# Reading a Helical Binder Against a DUF1893 Domain

## The site and the starting interface

One arginine gives this site its character. It sits in a loop beside a helix, carrying a long, positively charged side chain, and three residues of the starting binder gather around it. Near it lie a greasy patch and, further along, a stretch rich in acidic residues. The target is a DUF1893 domain-containing protein from Bacteroidales, and the binder is a minibinder of 64 residues.

Target sequence: MEHLIKQLREGGYSCVIRQGGVIRTFTERGVNDLYRLLSEEPEFLRNAEVADKVIGKAAAAIMAIGGVKKVHTGVISESAYDLLVRSGIEISFDKKVAYIINRTQTDRCPLEKLCADASTPQECIPLIDAFIKKQKKLLHV

Starting binder sequence: SLLESFEKMLEEVKNKKGYKLQFKILYRWYKQSKSEEEQEKYEEQLLELYKEFKKEKRKEKKKR

Folding the sequences together gives this model.
């Protein structure tokens, strides 16, 4: 885990994932990469170790469904922490906050608001899927 | 057989995207497992997921 955290900090990545000795790095914020992995390459998440900068409930739900083993993050929301703990995932963090805040610090992150009422990781999935599909349509126009 | 039972469970959960996705992933890993310990782990997880799905379904019925 310490090696992944070092890569995360020094490489300027948003997320670093190790699975079976293979390390992949990601720079995009949000859950697009995680959801793509869950949907298209779930084997890469299986028993993986994840170092991330900021984890909200949506990301935690994807990691739980994907069978992630161990997670470290700079910042985690309370609901994301609770979800990972209930899923039996080893979790460490630098700071826990009530909510993940958007980039302009004016409101909660859209994904944090989207998943706020979901009781289970499984309930988050259709919400995340619809959100990503809506974003793709807007960008394609 | 146990495999046939899991296939039937998958049909029941297919209308709930999150449960369908997780069930398909766990079922794939179950079929790929090479050790008895790993197979038992995923069997337990599949059954637990199905129980959770059924519990959620009963809660929805009671509200309406």
């Amino acid at each position: 885990m310490e090696h992944l955290i070092k890569q995360l900090r020094e490489g300027g990545y948003s997320c670093v994932i190790r699975q079976g000795g293979v390390i992949r790095t990601f720079t995009e914020r949000g859950v697009n990469d995680l959801y793509r992995l869950l949907s298209e390459e779930p084997e890469f998440l299986r028993n993986a170790e994840v170092a991330d900068k900021v984890i909200g409930k949506a990301a935690a739900a994807i990691m739980a469904i994907g069978g992630v083993k161990k997670v470290h993050t700079g910042v985690i929301s309370e609901s994301a922490y609770d979800l990972l703990v209930r899923s039996g995932i080893e979790i460490s963090f630098d700071k826990k906050v009530a909510y993940i805040i958007n980039r302009t610090q004016t409101d909660r992150c859209p994904l944090e608001k989207l998943c706020a009422d979901a009781s289970t990781p499984q309930e988050c999935i259709p919400l995340i899927d619809a959100f990503i599909k809506k974003q793709k349509k807007l960008l394609h126009v | 057989s146990l495999l046939e039972s899991f296939e039937k469970m998958l049909e029941e959960v297919k209308n709930k995207k999150g449960y369908k996705l997780q069930f398909k992933i766990l079922y794939r890993w179950y079929k790929q497992s090479k050790s008895e310990e790993e197979q038992e782990k995923y069997e337990e997880q599949l059954l637990e997921l199905y129980k959770e799905f059924k519990k959620e379904k009963r809660k929805e019925k009671k509200k309406r």

The arginine is the target's R46. The binder's W29, Q32 and Y42 all reached it, and W29 also hydrogen-bonded to the target's E43. Further along the binder's second helix, I25 and L21 lay against the target's L38, Q22 and Y19 met Q122, and K17 formed a salt bridge with D129. The third helix added L49 against Q122, while E56 sat close to E123, a residue of the same charge.

Everything here is computed, not measured: a structure prediction model supplied the poses, and its interface score, not an assay, decided each outcome. Each mutant was compared with the running best, which changed only when a mutant scored better.

## The L38 patch and the R46 loop

The first mutant carried L21→Y/W29→Q, both on the second helix. L21 had rested against the target's L38; W29 had hydrogen-bonded to E43 and covered R46, G66 and G67. The pair was predicted to bind more weakly than the starting design, which stayed the running best. The model settled on no reliable placement for either new side chain, so there were no contacts to interpret. One possible reason is that glutamine lacks the broad aromatic surface of tryptophan, but the two substitutions were not separated.

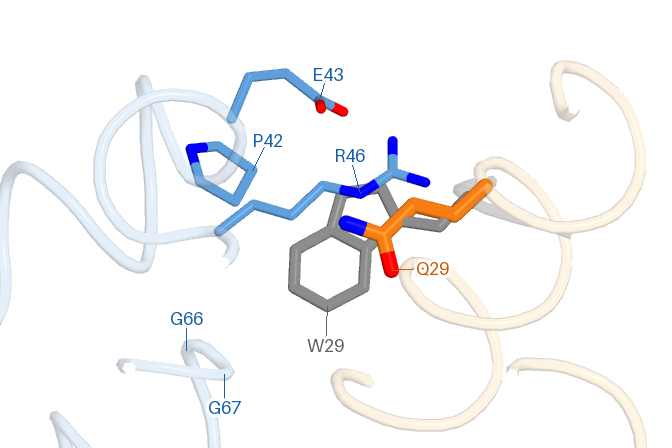
W29→Q laid onto the earlier design's pose, with the old side chain in gray, the new one in orange and the target's P42, E43, R46, G66 and G67 in blue. These views use one predicted model apiece and draw its polar contacts as dashes; the description keeps to bonds found in a majority of the models.

Next came G18→D, near the start of the same helix. Glycine has no side chain beyond a hydrogen, and G18 made only slight contact with the target's Q122, I125 and P126. Computed binding went down, and the glycine was kept. Again the predicted pose was too uncertain to show what D18 touched. A likely reason is charge: aspartate brings a negative group to a region where the target already has E123 and D129.

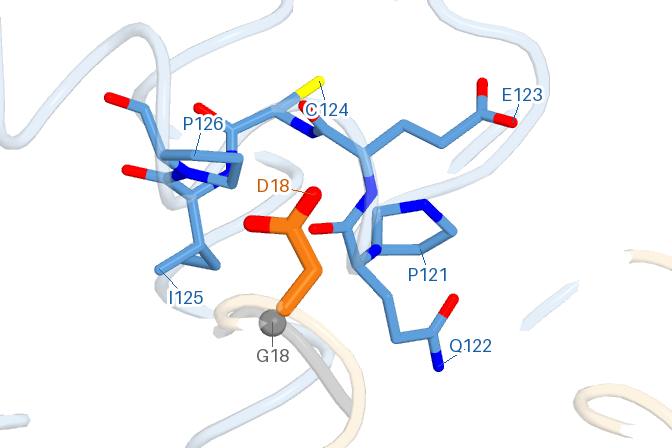
G18→D laid onto the earlier design's pose, with the target's P121, Q122, E123, C124, I125 and P126.

The next mutant returned to R46 with Q32→L/Y42→W. Q32, on the second helix, had hydrogen-bonded to R46; Y42, on the third, had both hydrogen-bonded to it and packed against it. The mutant scored level with the running best, so neither substitution was carried forward. L32 made only marginal contact with E43, W42 still packed against R46, and W29 lost its contact with G67. The retained aromatic contact at position 42 may have offset the lost hydrogen bonds, though the paired design cannot show that.

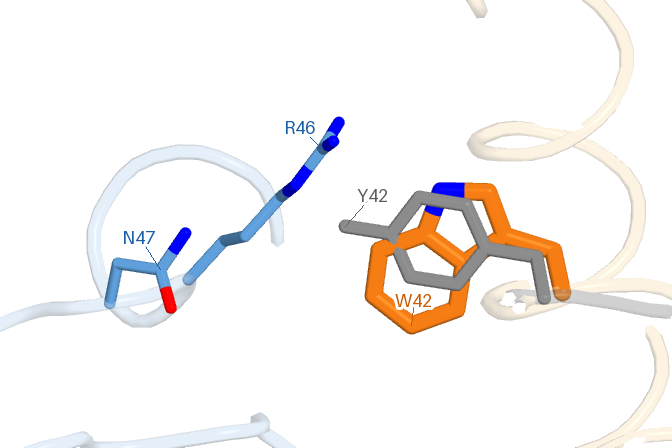
Y42→W beside the target's R46 and N47.

## The I65 and Q122 surface

Q22→W changed a residue in the middle of the second helix. Q22 had packed against the target's I65 and Q122 and hydrogen-bonded to Q122, so it served a greasy neighbor and a polar one at once. The tryptophan mutant was predicted to bind more weakly, and Q22 remained. No trustworthy pose emerged for W22. Its bulk is the likeliest problem, since tryptophan is much larger than glutamine.

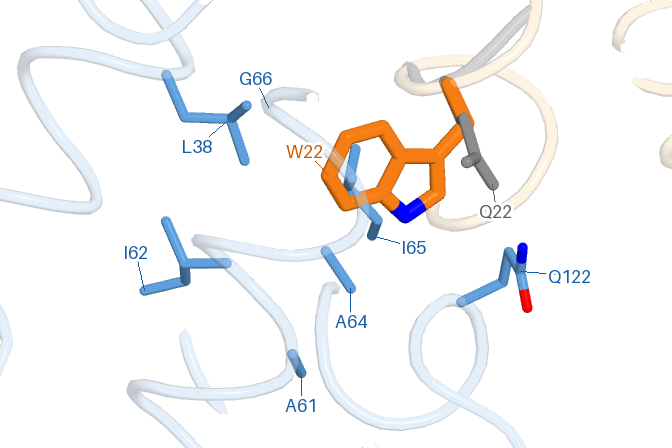
Q22→W laid onto the earlier design's pose, with the target's L38, A61, I62, A64, I65, G66 and Q122.

The same position was then changed by Q22→H, again starting from a glutamine that touched I65 and Q122. This mutant scored far above the running best and replaced it, so H22 was carried into every mutant that followed. H22 kept the packing on both target residues and the hydrogen bond to Q122. Elsewhere, Y19 gained a hydrogen bond to T120, Q32 gained one to E43, and E52 came to rest against T120, while W29 lost G67. Histidine may suit the spot because it is polar and aromatic yet smaller than tryptophan. Its own contacts hardly differ from glutamine's, however, so they do not account for the size of the gain.

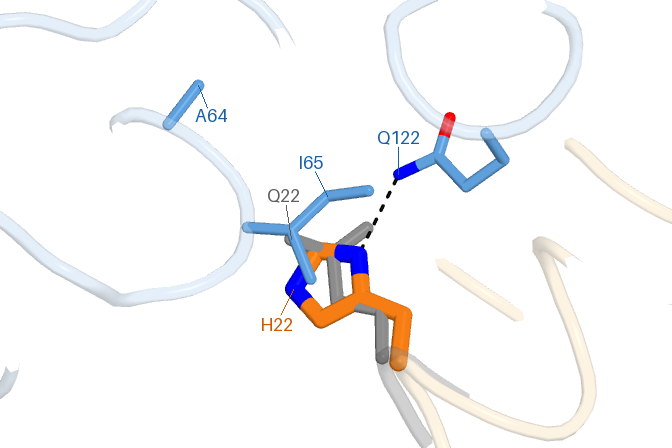
Q22→H beside the target's A64, I65 and Q122.

## Between E43 and R46

With H22 in place, W29→Y exchanged one aromatic residue for another. In the running best, W29 packed against the target's P42, E43, R46 and G66 and hydrogen-bonded to E43. Computed binding was essentially unchanged, and W29 stayed. Y29 packed against the same four residues. Its side chain hydrogen-bonded to the backbone of P42 and G66, and its own backbone hydrogen-bonded to R46. Nearby, Q32 packed against E43 and S33 hydrogen-bonded to R46. Either aromatic ring seems able to cover this surface.

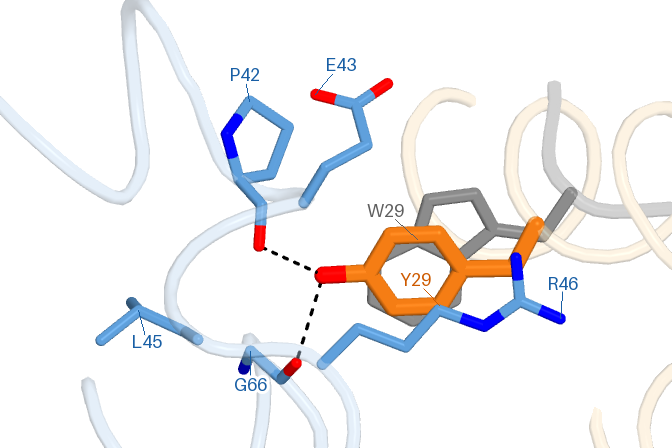
W29→Y beside the target's P42, E43, L45, R46 and G66.

The next mutant combined W29→K with L49→Q. W29 had the contacts just described, and L49, on the third helix, packed against the target's Q122. Predicted binding fell a long way, and both substitutions were dropped. Neither new side chain had a dependable position in the model. Lysine is a plausible culprit, because it gives up the aromatic surface and adds positive charge near R46, but the loss of greasy L49 could have contributed as well.

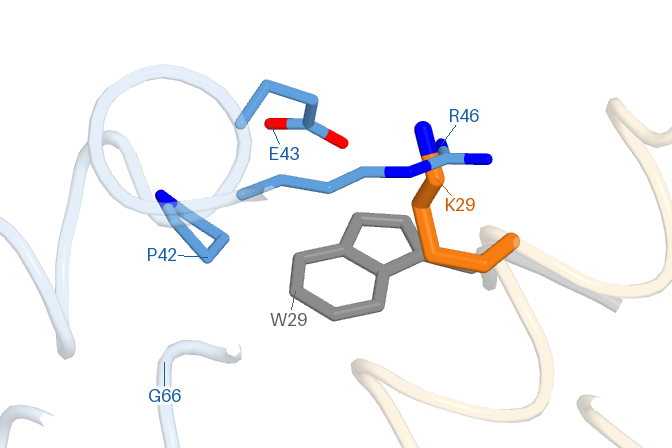
W29→K laid onto the earlier design's pose, with the target's P42, E43, R46 and G66.

## Along the second and third helices

H22→M/E38→L followed. H22 packed against the target's I65 and Q122 and hydrogen-bonded to Q122; E38, on the third helix, only grazed R46. The mutant scored far below the running best, which kept both original residues. The predicted pose was too unsure to read. Methionine can lie against greasy I65 but cannot replace histidine's side-chain hydrogen bond to Q122, which may explain part of the drop. The share due to E38→L is unknown.

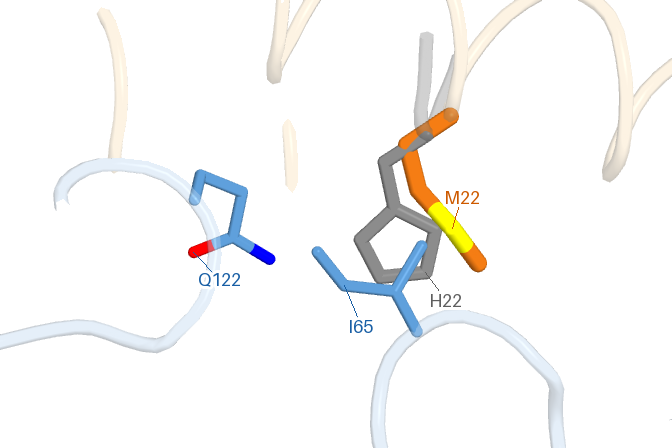
H22→M laid onto the earlier design's pose, with the target's I65 and Q122.

K17→R/E52→P also touched both helices. K17 formed a salt bridge with the target's D129 while sitting close to K133, which has the same charge; E52 packed against T120. This pair was predicted to bind far more weakly and was not kept. R17 preserved the salt bridge, packed against D129 and remained near K133, so its contacts offer no obvious fault. P52 had no lasting contact with the target, and E56 was no longer close to E123. Proline commonly disrupts helices, which makes E52→P the stronger suspect, though not a proven one.

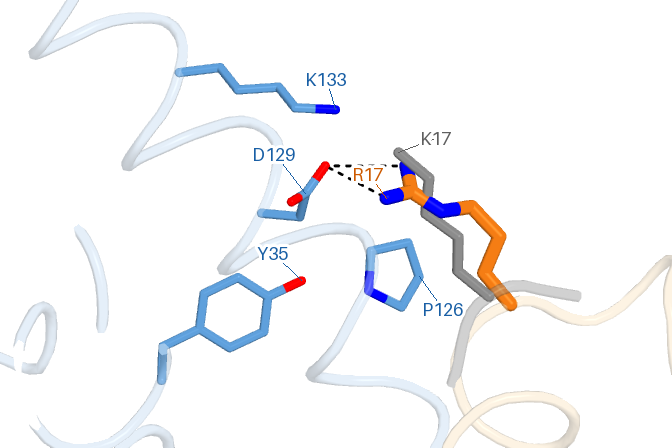
K17→R beside the target's Y35, P126, D129 and K133.

L21→Q was tested alone. In the running best, L21 packed against two greasy target residues, L38 and I125. Computed binding went down, and leucine was retained. Q21 still touched L38 but lost I125, and Q32 lost its hydrogen bond to E43. The likely reason is polarity: glutamine is a poorer partner than leucine for greasy side chains.

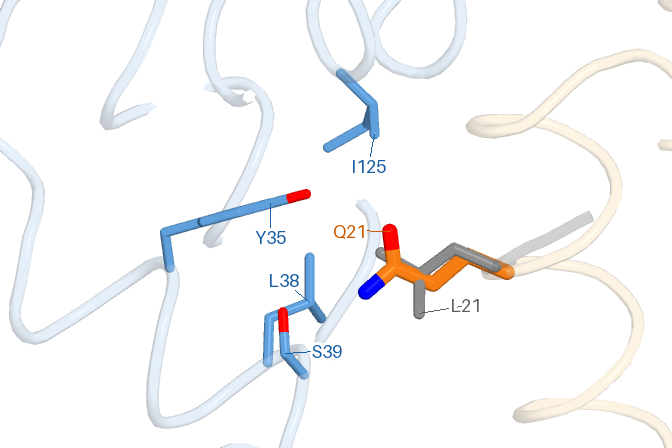
L21→Q beside the target's Y35, L38, S39 and I125.

## The E123 edge

E56→Y/K59→R altered two neighboring positions on the third helix. E56 packed against the target's E123 despite their matching negative charges, and K59 made only faint contact with S119. The mutant was predicted to bind more tightly, a clear improvement, and both substitutions joined H22 in the running best. Y56 still packed against E123, now without the like charge, and R59 formed a salt bridge with it; E52 lost its contact with T120. Better charge matching around E123 probably helped, but the two substitutions were never tested apart, so they share the credit.

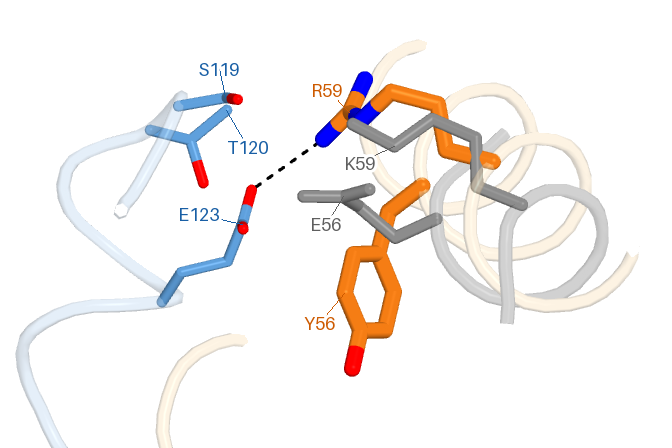
E56→Y/K59→R beside the target's S119, T120 and E123.

## Y19 between T120 and Q122

Y19→L came next, on the second helix. Y19 hydrogen-bonded to the target's T120 and packed against Q122. The leucine mutant scored far below the running best, so tyrosine stayed. L19 still packed against Q122 but lost the hydrogen bond to T120, while Q32 gained one to R46. Leucine is greasy and has no aromatic ring, which may make it a poor match for polar Q122.

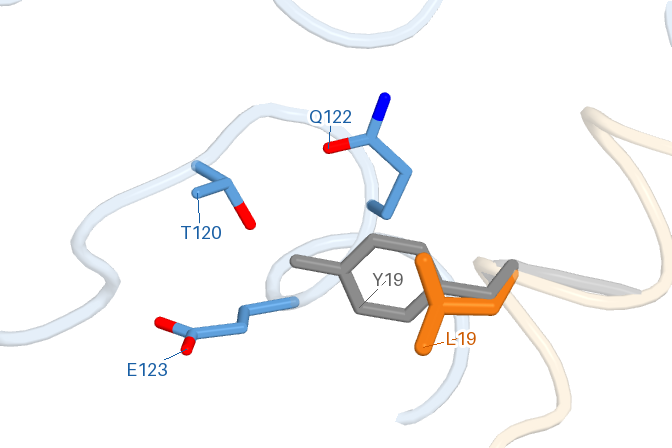
Y19→L beside the target's T120, Q122 and E123.

W29→Y was then tried again, now alongside Y56 and R59. W29 still packed against P42, E43, R46 and G66 and hydrogen-bonded to E43. Once more, predicted binding was about the same, and tryptophan was kept. Y29 covered the same residues, with side-chain hydrogen bonds to the backbone of P42 and G66. R28 came to pack against P42 and E43, and Q32 against E43. The shared aromatic character of the two residues remains the simplest explanation.

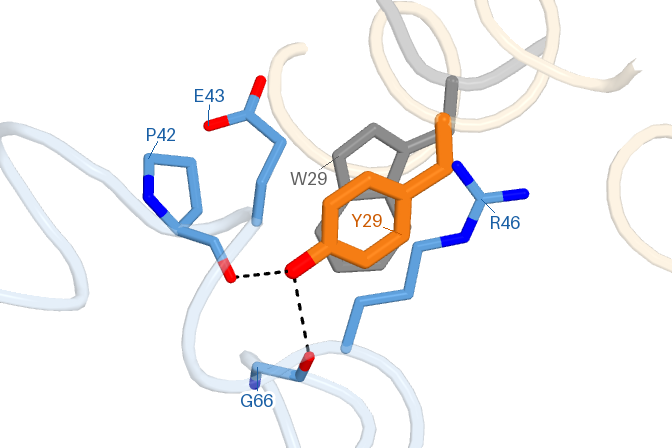
W29→Y in the later background, beside the target's P42, E43, R46 and G66.

The next mutant paired that substitution with another, as Y19→H/W29→Y. Y19 brought its hydrogen bond to T120 and its packing on Q122; W29 had the contacts described above. The pair scored level with the running best and was not carried forward. H19 kept Q122 but lost the bond to T120. Y29 again covered its four residues and bonded to the backbone of P42 and G66, and its own backbone hydrogen-bonded to R46. R28 and Q32 made the same added contacts as before. Histidine, like tyrosine, is both aromatic and polar, which may be why it was tolerated at position 19.

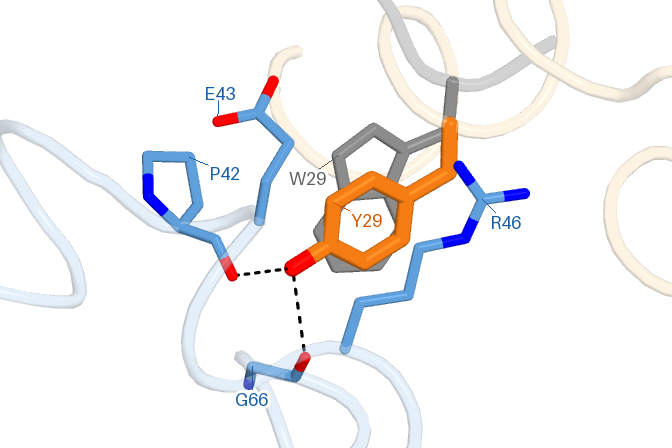
W29→Y from the Y19→H/W29→Y mutant, beside the target's P42, E43, R46 and G66.

Y19→N replaced the same tyrosine, with its contacts to T120 and Q122, by a small polar residue. Predicted binding dropped sharply, and Y19 was retained. The model gave N19 no clear position. Asparagine is polar but has no aromatic ring, so polarity alone was probably not enough here.

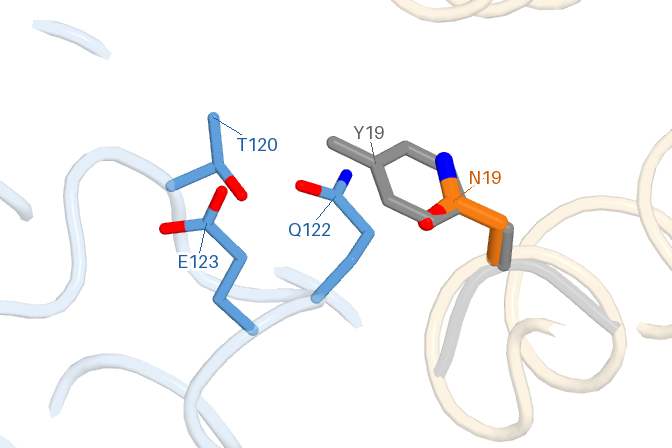
Y19→N beside the target's T120, Q122 and E123.

## The I125 and P126 end

G18→E revisited the glycine that lightly touched the target's Q122, I125 and P126. The mutant was predicted to bind more weakly, and the glycine stayed. E18 packed against E123 and P126, and R28 packed against P42, but K17 lost its contact and salt bridge with D129. As with aspartate, the added negative charge, here against E123, is the likely trouble.

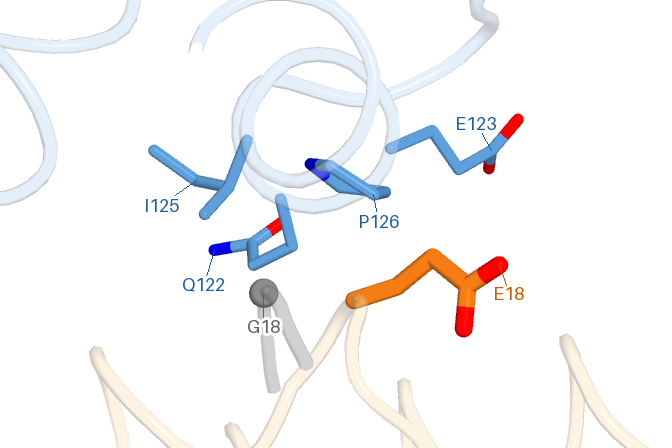
G18→E beside the target's Q122, E123, I125 and P126.

The overall best design was therefore the starting binder with Q22→H, E56→Y and K59→R. It scored far above the start, with a confident predicted interface.

Best design sequence: SLLESFEKMLEEVKNKKGYKLHFKILYRWYKQSKSEEEQEKYEEQLLELYKEFKKYKRREKKKR

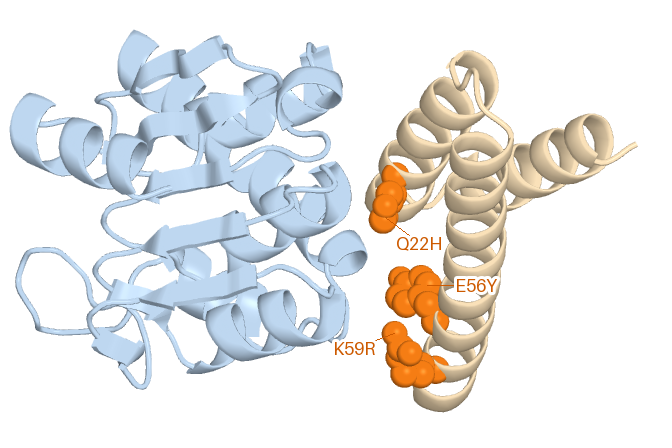
The whole final complex, with the target in pale blue, the binder in pale orange and the side chains that differ from the start as orange spheres.

## What this target wants from a binder

The predictions favor a second helix that carries most of the interface, with a different kind of side chain for each neighbor. Position 29, over P42, E43, R46 and G66, favors an aromatic residue: tryptophan and tyrosine scored alike, while glutamine and lysine appeared only in weaker mutants that also carried another change. Position 19, against Q122, favors a ring with some polarity. Tyrosine served well and histidine was tolerated alongside Y29, but leucine and asparagine were both costly. The hydrogen bond to T120 looks dispensable, since H19 lacked it.

Position 21 favors greasy leucine against L38 and I125. Position 22 favors histidine, which is polar and moderate in size; tryptophan was worse, and methionine failed in company with E38→L. Position 18 is best left as glycine, because both acidic replacements weakened predicted binding.

On the third helix, tyrosine at 56 and arginine at 59 are favored as a pair beside E123. K17 is worth keeping for its salt bridge with D129, although arginine there was never judged alone. I25, against L38 and P42, was never varied.

The main things to avoid are added negative charge near E123 and polar residues against the L38 patch. Proline within the third helix is a reasonable suspect too, but that warning, like the value of L49, rests on a mutant with two changes.